A Minibinder Against a Haloferacaceae Cupin Protein

We begin with a minibinder of 93 residues that lays its strands against a cupin domain-containing protein from Haloferacaceae, on a patch made mostly of loops.

Here is the target: MFGETAREGRTQGRTVMPEISSLGELESEPHAEVFETPRPRTVRLALDADERVPPHTHPGQDIVLHLVEGRVELTLDDETFELRPGELARFGGDCEISPRAVEPSTAVVVFAPADDD

And here is the starting design: MEVEWRGRRFRAIAYPAKIPGGRYRVNIGLKDIEKGKTAAIYAVKVDENNNAEIKVFEISELYPEFELSPENERDVIEYARRVVRAQKALEAQ

The two are predicted to dock like this:
């Protein structure tokens, strides 16, 4: 007999259920994965005043950082750029990246694979 | 601070920040001295009673051995506690 005869057939086309997440409800700090689905990788960065993430790279990634609240000094290699709420920065993951919060800050960071071989 | 892991040398660099409630966050980067690359970042919270909670911020795919283990966790927490003690002494001046 057939193993799946009672439920044979295609479900309705493509059923899309978005993952929806609230930045304020995430518990992990300084770093929280926003979604369970791994791509696109999306991180909430929540830093207290004076908190800094050590310099690090994300090889093969392009990065967008959106500052939602606070004020962040973003160091890329040897240069530092100040971000204010509502501002976004786009940069490559091959540089050394080190954000520092001047005051309590929340940012969203999205990663995309770079089109580089 | 330099550390050795399986015959390779790493440099630990800590970034302490005071947070509410007499607590501290200490973000610690381990940098591979030979390659000049960051292998791991850990985030440690140290409370006013010197209890510590640690989590991984990032592990480089080139250094999977730096995922937390009981041995790694103990070493990182001890370093974070020393950093907090030094930071408190500085603030008392």
């Amino acid at each position: 007999m057939f193993g799946e005869t009672a439920r044979e057939g295609r479900t309705q086309g493509r059923t899309v259920m978005p993952e929806i997440s609230s930045l304020g409800e995430l518990e992990s700090e300084p770093h929280a994965e926003v979604f369970e689905t791994p791509r696109p990788r999306t991180v909430r960065l929540a830093l207290d005043a004076d908190e800094r993430v050590p310099p690090h790279t994300h090889p093969g990634q392009d990065i967008v950082l959106h500052l939602v609240e606070g004020r962040v000094e973003l160091t890329l290699d040897d240069e530092t750029f100040e971000l204010r709420p509502g501002e976004l920065a786009r940069f490559g993951g091959d540089c050394e990246i080190s954000p520092r919060a001047v005051e309590p800050s929340t940012a969203v960071v999205v990663f995309a694979p770079a089109d580089d071989d | 601070m330099e550390v050795e892991w399986r015959g390779r040398r790493f440099r630990a660099i800590a970034y302490p920040a005071k947070i509410p409630g007499g607590r501290y966050r200490v973000n610690i980067g381990l940098k591979d001295i030979e390659k000049g690359k960051t292998a791991a970042i850990y985030a440690v919270k140290v409370d006013e009673n010197n209890n510590a909670e640690i989590k991984v911020f990032e592990i480089s795919e080139l250094y999977p051995e730096f995922e937390l283990s009981p041995e790694n966790e103990r070493d990182v927490i001890e370093y974070a506690r020393r950093v907090v003690r030094a930071q408190k002494a500085l603030e008392a001046q």

The binder's Tyr15, Ala17, Ile19, Asn27, Thr38 and Ile41 follow the target's loop from Asp48 to His56. Its Phe57 rests against a largely nonpolar patch, while its Arg25 and Glu58 pair with opposite charges on the target. Every structure we discuss, and every gain or loss in binding, comes from computation, not experiment.

Each round starts from the best design so far. Round one puts valine in place of Lys55, on strand five, and glutamate in place of Arg82, on the helix. The lysine only grazes the target's Ser28 and Glu29, and the arginine has no lasting contact. The predicted effect is positive, and we keep both swaps. Neither new residue holds on to the target, but the binder's Glu61 now hydrogen-bonds to target His58, and its Leu62 meets target Pro59. The benefit may therefore be indirect.

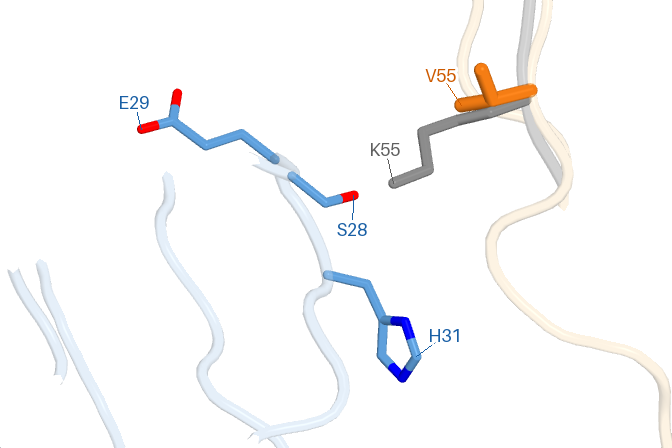
Valine (orange) replaces Lys55 (gray), with the target's Ser28, Glu29 and His31 in blue. Each close-up shows one of several predicted models, with close polar atoms joined by dashes; only those that persist from model to model count as bonds in the text.

Round two tries tryptophan in place of Phe57 and lysine in place of Glu58, both on strand five. The phenylalanine nestles against the target's Pro30, His31, Leu45 and Val53; the glutamate forms a salt bridge with target Arg41 and a hydrogen bond with target His58. By the score, this variant is far inferior. It cannot be placed reliably on the target. The larger ring may not fit, and lysine may repel the arginine.

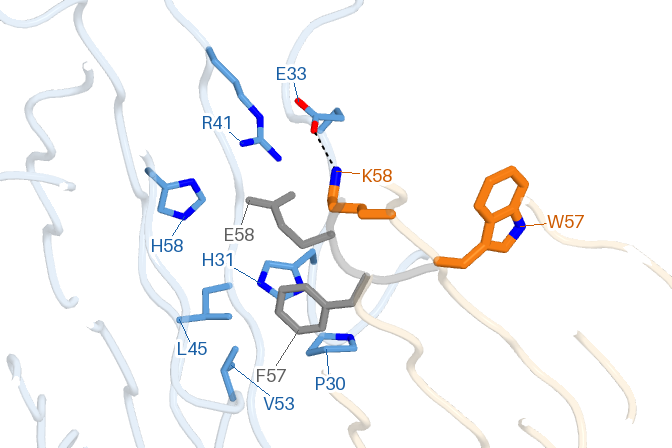
Tryptophan and lysine replace Phe57 and Glu58, shown with target Pro30, His31, Arg41 and His58.

In round three we move to strand two, with glutamate in place of Tyr15 and histidine in place of Ile19. The tyrosine lies against the target's Arg52, Pro54 and Pro55, the isoleucine against its Asp48. The predicted effect is strongly negative. Histidine adds a hydrogen bond to Asp48, while glutamate keeps Arg52 and Pro54 but loses Pro55. Aromatic rings stack well on prolines, so a charged side chain is plausibly a poor substitute.

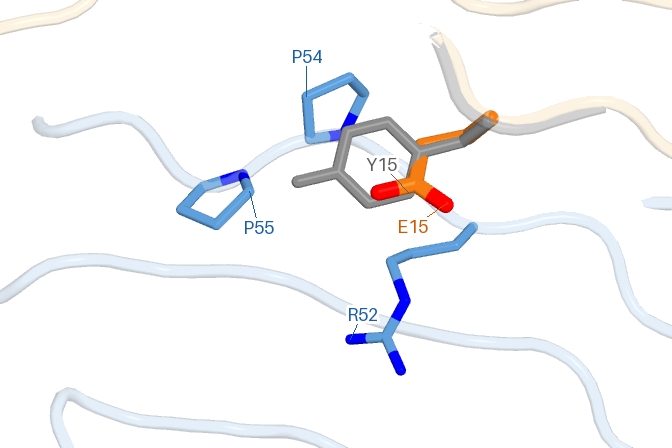
Glutamate replaces Tyr15 beside target Arg52, Pro54 and Pro55.

Round four places histidine at Tyr15, over those same prolines, and valine in place of Ala17, which touches target Glu51. The pair proves far inferior by the score, and its position on the target is uncertain. Perhaps the smaller ring covers too little, or the branched valine crowds the loop.

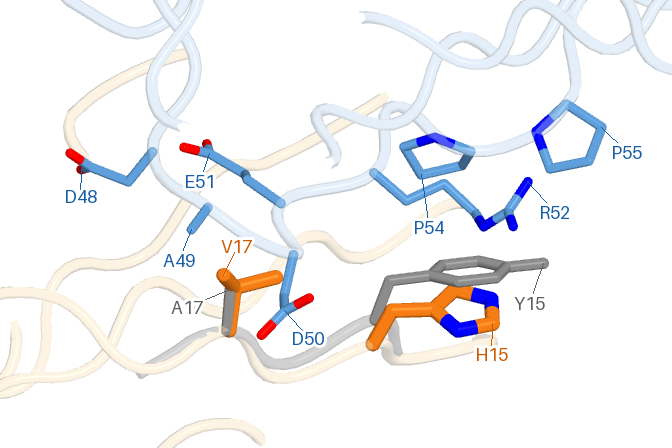
Histidine and valine replace Tyr15 and Ala17, overlaid on the earlier pose with target Glu51, Arg52, Pro54 and Pro55.

For round five, we have tyrosine in place of Ile19, next to target Asp48, and asparagine in place of Ile41, which reaches from strand four to target Pro54 and His56. Here the predicted effect is large and negative. No dependable arrangement emerges. A polar amide could spoil the packing against those two rings, or tyrosine could be too bulky.

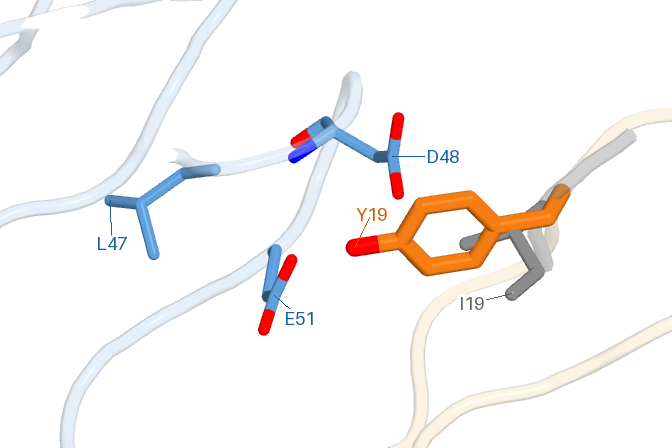
Tyrosine replaces Ile19, overlaid on the earlier pose with target Leu47, Asp48 and Glu51.

Round six brings lysine in place of Ala17, beside target Glu51, and serine in place of Ile41, against target Pro54 and His56. The score rates the result far inferior, and the contacts cannot be read with confidence. Lysine might seem suited to an acidic loop, but it may lack room, and serine offers little of isoleucine's nonpolar surface.

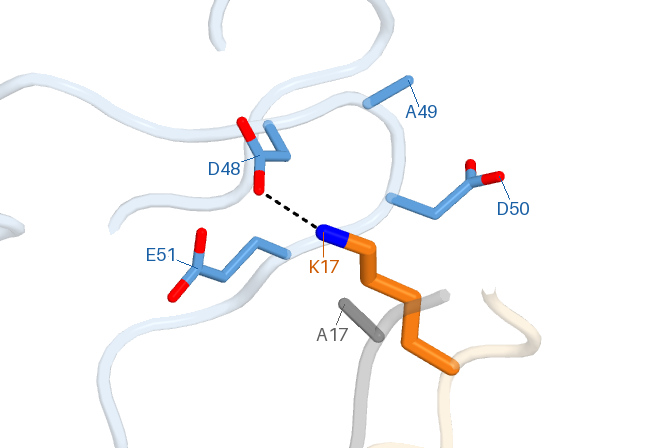
Lysine replaces Ala17, shown with target Asp48, Asp50 and Glu51.

In round seven, lysine goes in place of Ile28, a strand three residue that just brushes target Pro54, and valine in place of Phe57, on the patch around target Leu45. The predicted effect is sharply negative, with no trustworthy model of the complex. Valine is probably too short to span the patch, and lysine might disturb the binder's own packing.

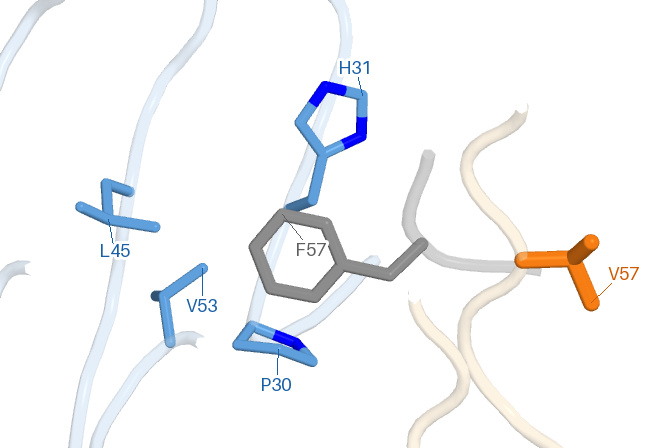
Valine replaces Phe57, overlaid on the earlier pose with target Pro30, His31, Leu45 and Val53.

Round eight combines tyrosine in place of Phe57, on that same patch, with arginine in place of Asn27. From strand three, the asparagine hydrogen-bonds to target Glu51 and the backbone of target Arg52, and touches target Pro54. This design is much inferior by the score, and how it would sit is unclear. Arginine may be too long for those hydrogen bonds, and tyrosine's hydroxyl may be costly to bury.

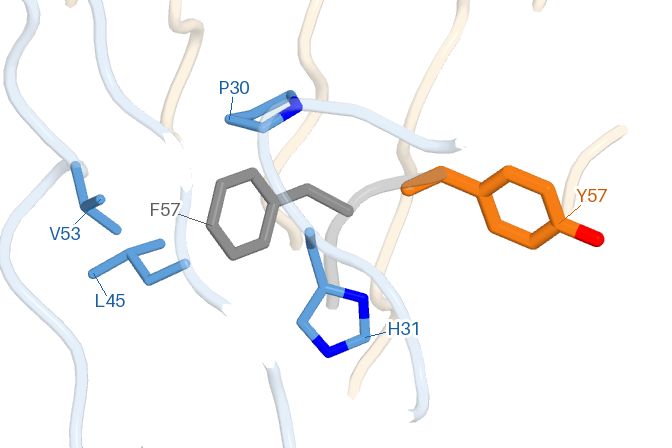
Tyrosine replaces Phe57, overlaid on the earlier pose with target Pro30, His31, Leu45 and Val53.

Round nine puts serine in place of Val55, on strand five, and glutamate in place of Pro70, in the helix. Neither old residue is in regular contact with the target. The variant is superior by the score and becomes the best design so far. The new residues also stay clear, and the binder's Arg25 stops packing against target Glu51, though their salt bridge remains. The contacts do not explain this gain.

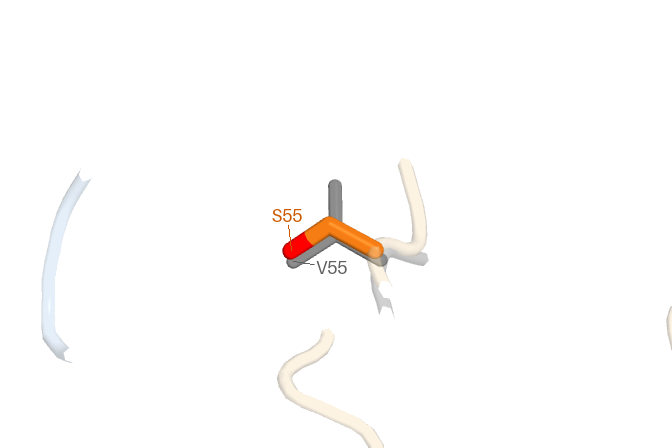
Serine replaces Val55, with no target residue near enough to draw.

In round ten we return to glutamate in place of Tyr15, now with asparagine in place of Ala17. Between them, the old residues cover the target's Glu51, Arg52, Pro54 and Pro55. The predicted effect is heavily negative. Asparagine still touches Glu51, and the binder's Glu58 gains a hydrogen bond to target His58, but the new glutamate reaches only Pro54. Losing the ring is again a likely cause, though that swap is not isolated.

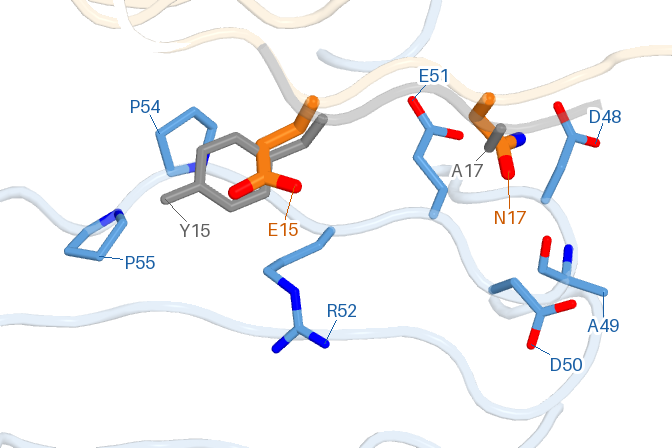
Glutamate and asparagine replace Tyr15 and Ala17, shown with target Glu51, Arg52, Pro54 and Pro55.

Round eleven sets lysine in place of both Glu58 and Glu61. The first pairs with target Arg41; the second, in a loop, hydrogen-bonds to target His58 and leans on target Pro59. By the score, the outcome is far inferior. Lys58 lies against target His56 and His58 without the salt bridge, and Lys61 scarcely reaches target Gln61. The binder's Arg25 also shifts its packing from target Glu29 and Pro30 to Glu51. This edge of the site seems to prefer acidic partners.

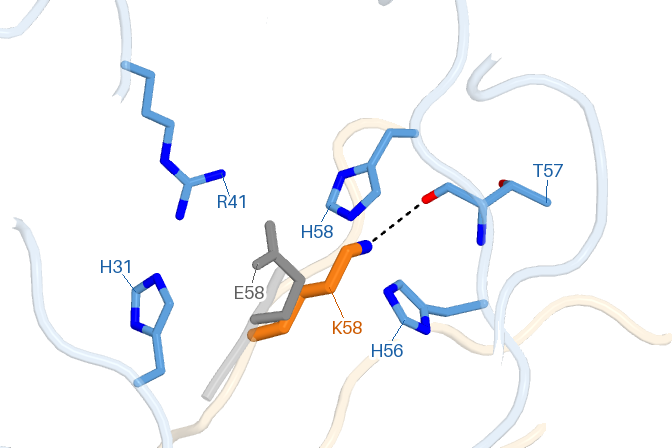
Lysine replaces Glu58, shown with target Arg41, His56 and His58.

Round twelve has aspartate in place of Tyr15, which covers the target's Pro54 and Pro55, and tyrosine in place of Asn27, which bonds to its Glu51 and Arg52. We see a strongly negative predicted effect and no reliable placement. Presumably aspartate cannot stand in for a broad ring, or tyrosine cannot reproduce the amide's close hydrogen bonds.

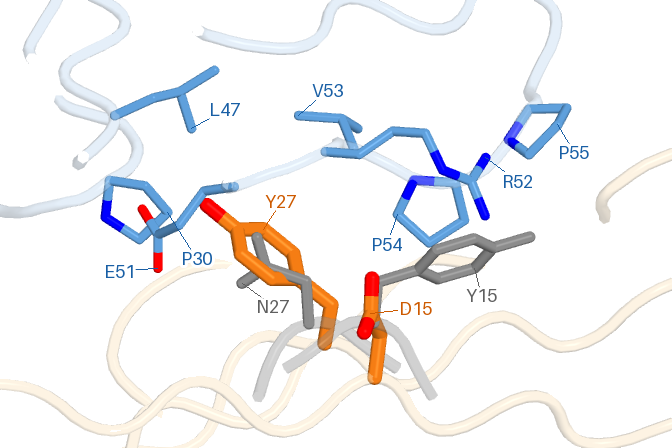
Aspartate and tyrosine replace Tyr15 and Asn27, shown with target Glu51, Arg52, Pro54 and Pro55.

For round thirteen, leucine goes in place of both Ile19, against target Asp48, and Ile28, at the fringe of target Pro54. The predicted effect is about neutral, so the isoleucines stay. Each leucine makes the same contact as its predecessor, as we might expect from side chains of equal size and similar greasiness.

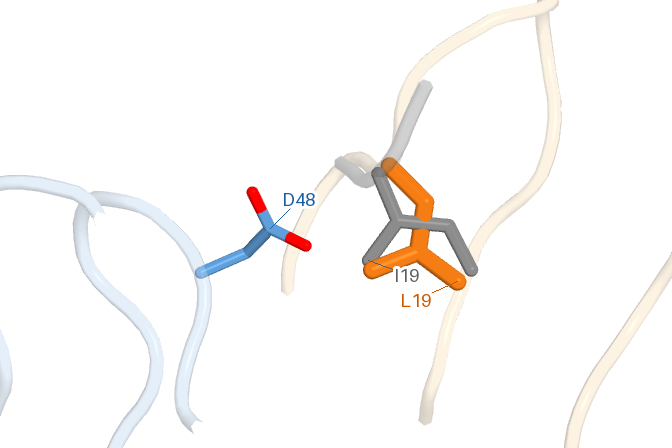
Leucine replaces Ile19 beside target Asp48.

Round fourteen tries alanine in place of Glu58, the partner of target Arg41, and serine in place of Glu61, the partner of target His58. The design comes out far inferior by the score, with its docking left unresolved. Short, neutral side chains probably cannot supply the reach or charge of the glutamates.

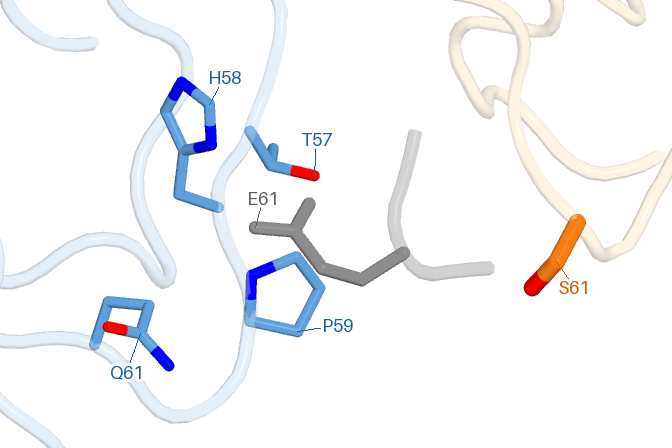
Serine replaces Glu61, overlaid on the earlier pose with target His58, Pro59 and Gln61.

In round fifteen, we put isoleucine in place of Phe57, on the target's nonpolar patch, and arginine in place of Glu58, opposite its Arg41. The predicted effect is negative by a wide margin. Without a credible pose, we can only infer that the missing ring, the meeting of like charges, or both are responsible.

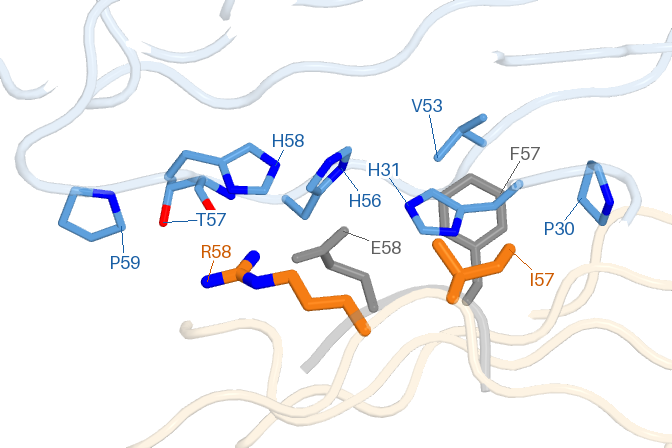
Isoleucine and arginine replace Phe57 and Glu58, overlaid on the earlier pose with target Pro30, His31, Val53 and His58.

Round sixteen introduces arginine in place of Ala17, beside target Glu51, and serine in place of Thr38, a loop residue that hydrogen-bonds to the backbone of target Pro55 and touches target His56. The score marks it as far inferior. Yet the arginine forms salt bridges with target Asp48 and Glu51, and the binder's Lys31 pairs with target Glu96. Meanwhile the backbone hydrogen bond disappears, Ile19 leaves target Asp48, and the binder's Arg25 and Ala43 leave target Pro30. The new charge pairs apparently fail to repay the lost fit.

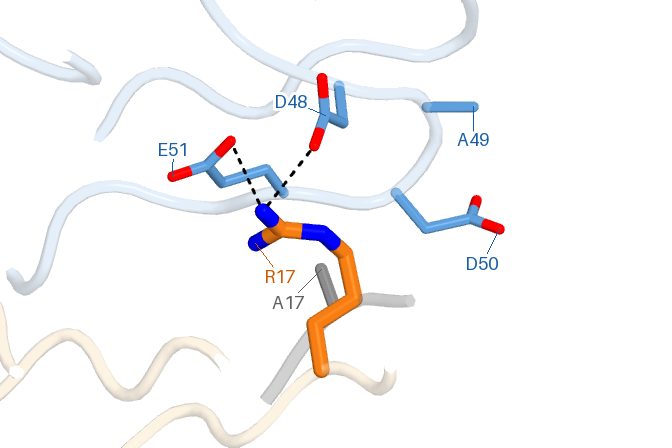
Arginine replaces Ala17, shown with target Asp48, Asp50 and Glu51.

Round seventeen uses tryptophan in place of Arg25 and serine in place of Asn27, both on strand three. The arginine forms salt bridges with the target's Glu29, Asp48 and Glu51; the asparagine bonds to its Glu51 and Arg52. The predicted effect is steeply negative, and the binder finds no convincing position. Tryptophan cannot balance that acidic cluster, and serine may fall short of the backbone, so either could explain it.

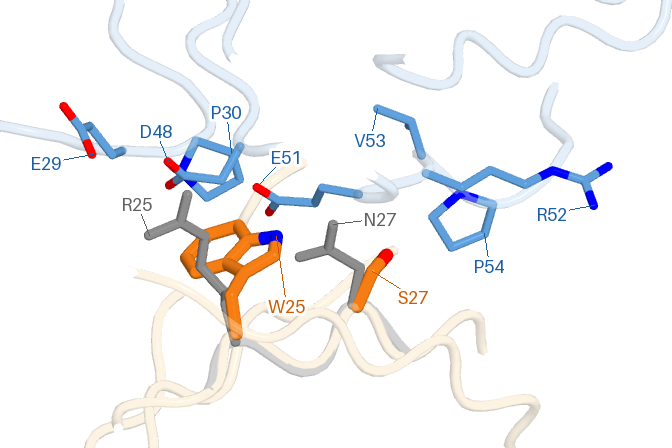
Tryptophan and serine replace Arg25 and Asn27, overlaid on the earlier pose with target Glu29, Asp48, Glu51 and Arg52.

The best design overall is thus the one from round nine, carrying Ser55, Glu70 and Glu82. It is far superior to the start by the score, and its interface is predicted with confidence, although none of those residues steadily touches the target.

Its sequence is: MEVEWRGRRFRAIAYPAKIPGGRYRVNIGLKDIEKGKTAAIYAVKVDENNNAEISVFEISELYPEFELSEENERDVIEYAREVVRAQKALEAQ

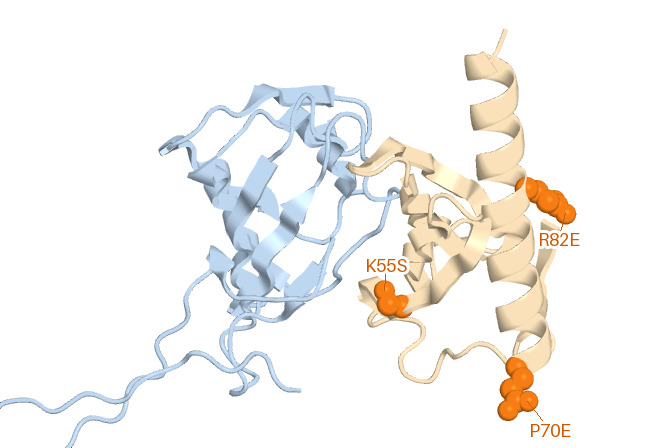
The final complex has the target in pale blue and the binder in pale orange, with side chains that differ from the start as orange spheres.

So what does this target want? Because the swaps come in pairs, each position's role is an inference. The predictions favor an aromatic Tyr15 over the target's Pro54 and Pro55, Phe57 against its Pro30, His31, Leu45 and Val53, and a nonpolar Ile41 on its Pro54 and His56. Around these, they favor matched charges and hydrogen bonds: Arg25 facing the target's acidic cluster, Glu58 and Glu61 facing its Arg41 and His58, and Asn27 and Thr38 bonding to its backbone. Binder position 17 seems best kept small, while position 19 accepts isoleucine or leucine.

The predictions argue against trading away the rings, reversing or removing the interface charges, and adding salt bridges at the expense of close packing. They favor preserving this binding face and seeking gains at positions outside it.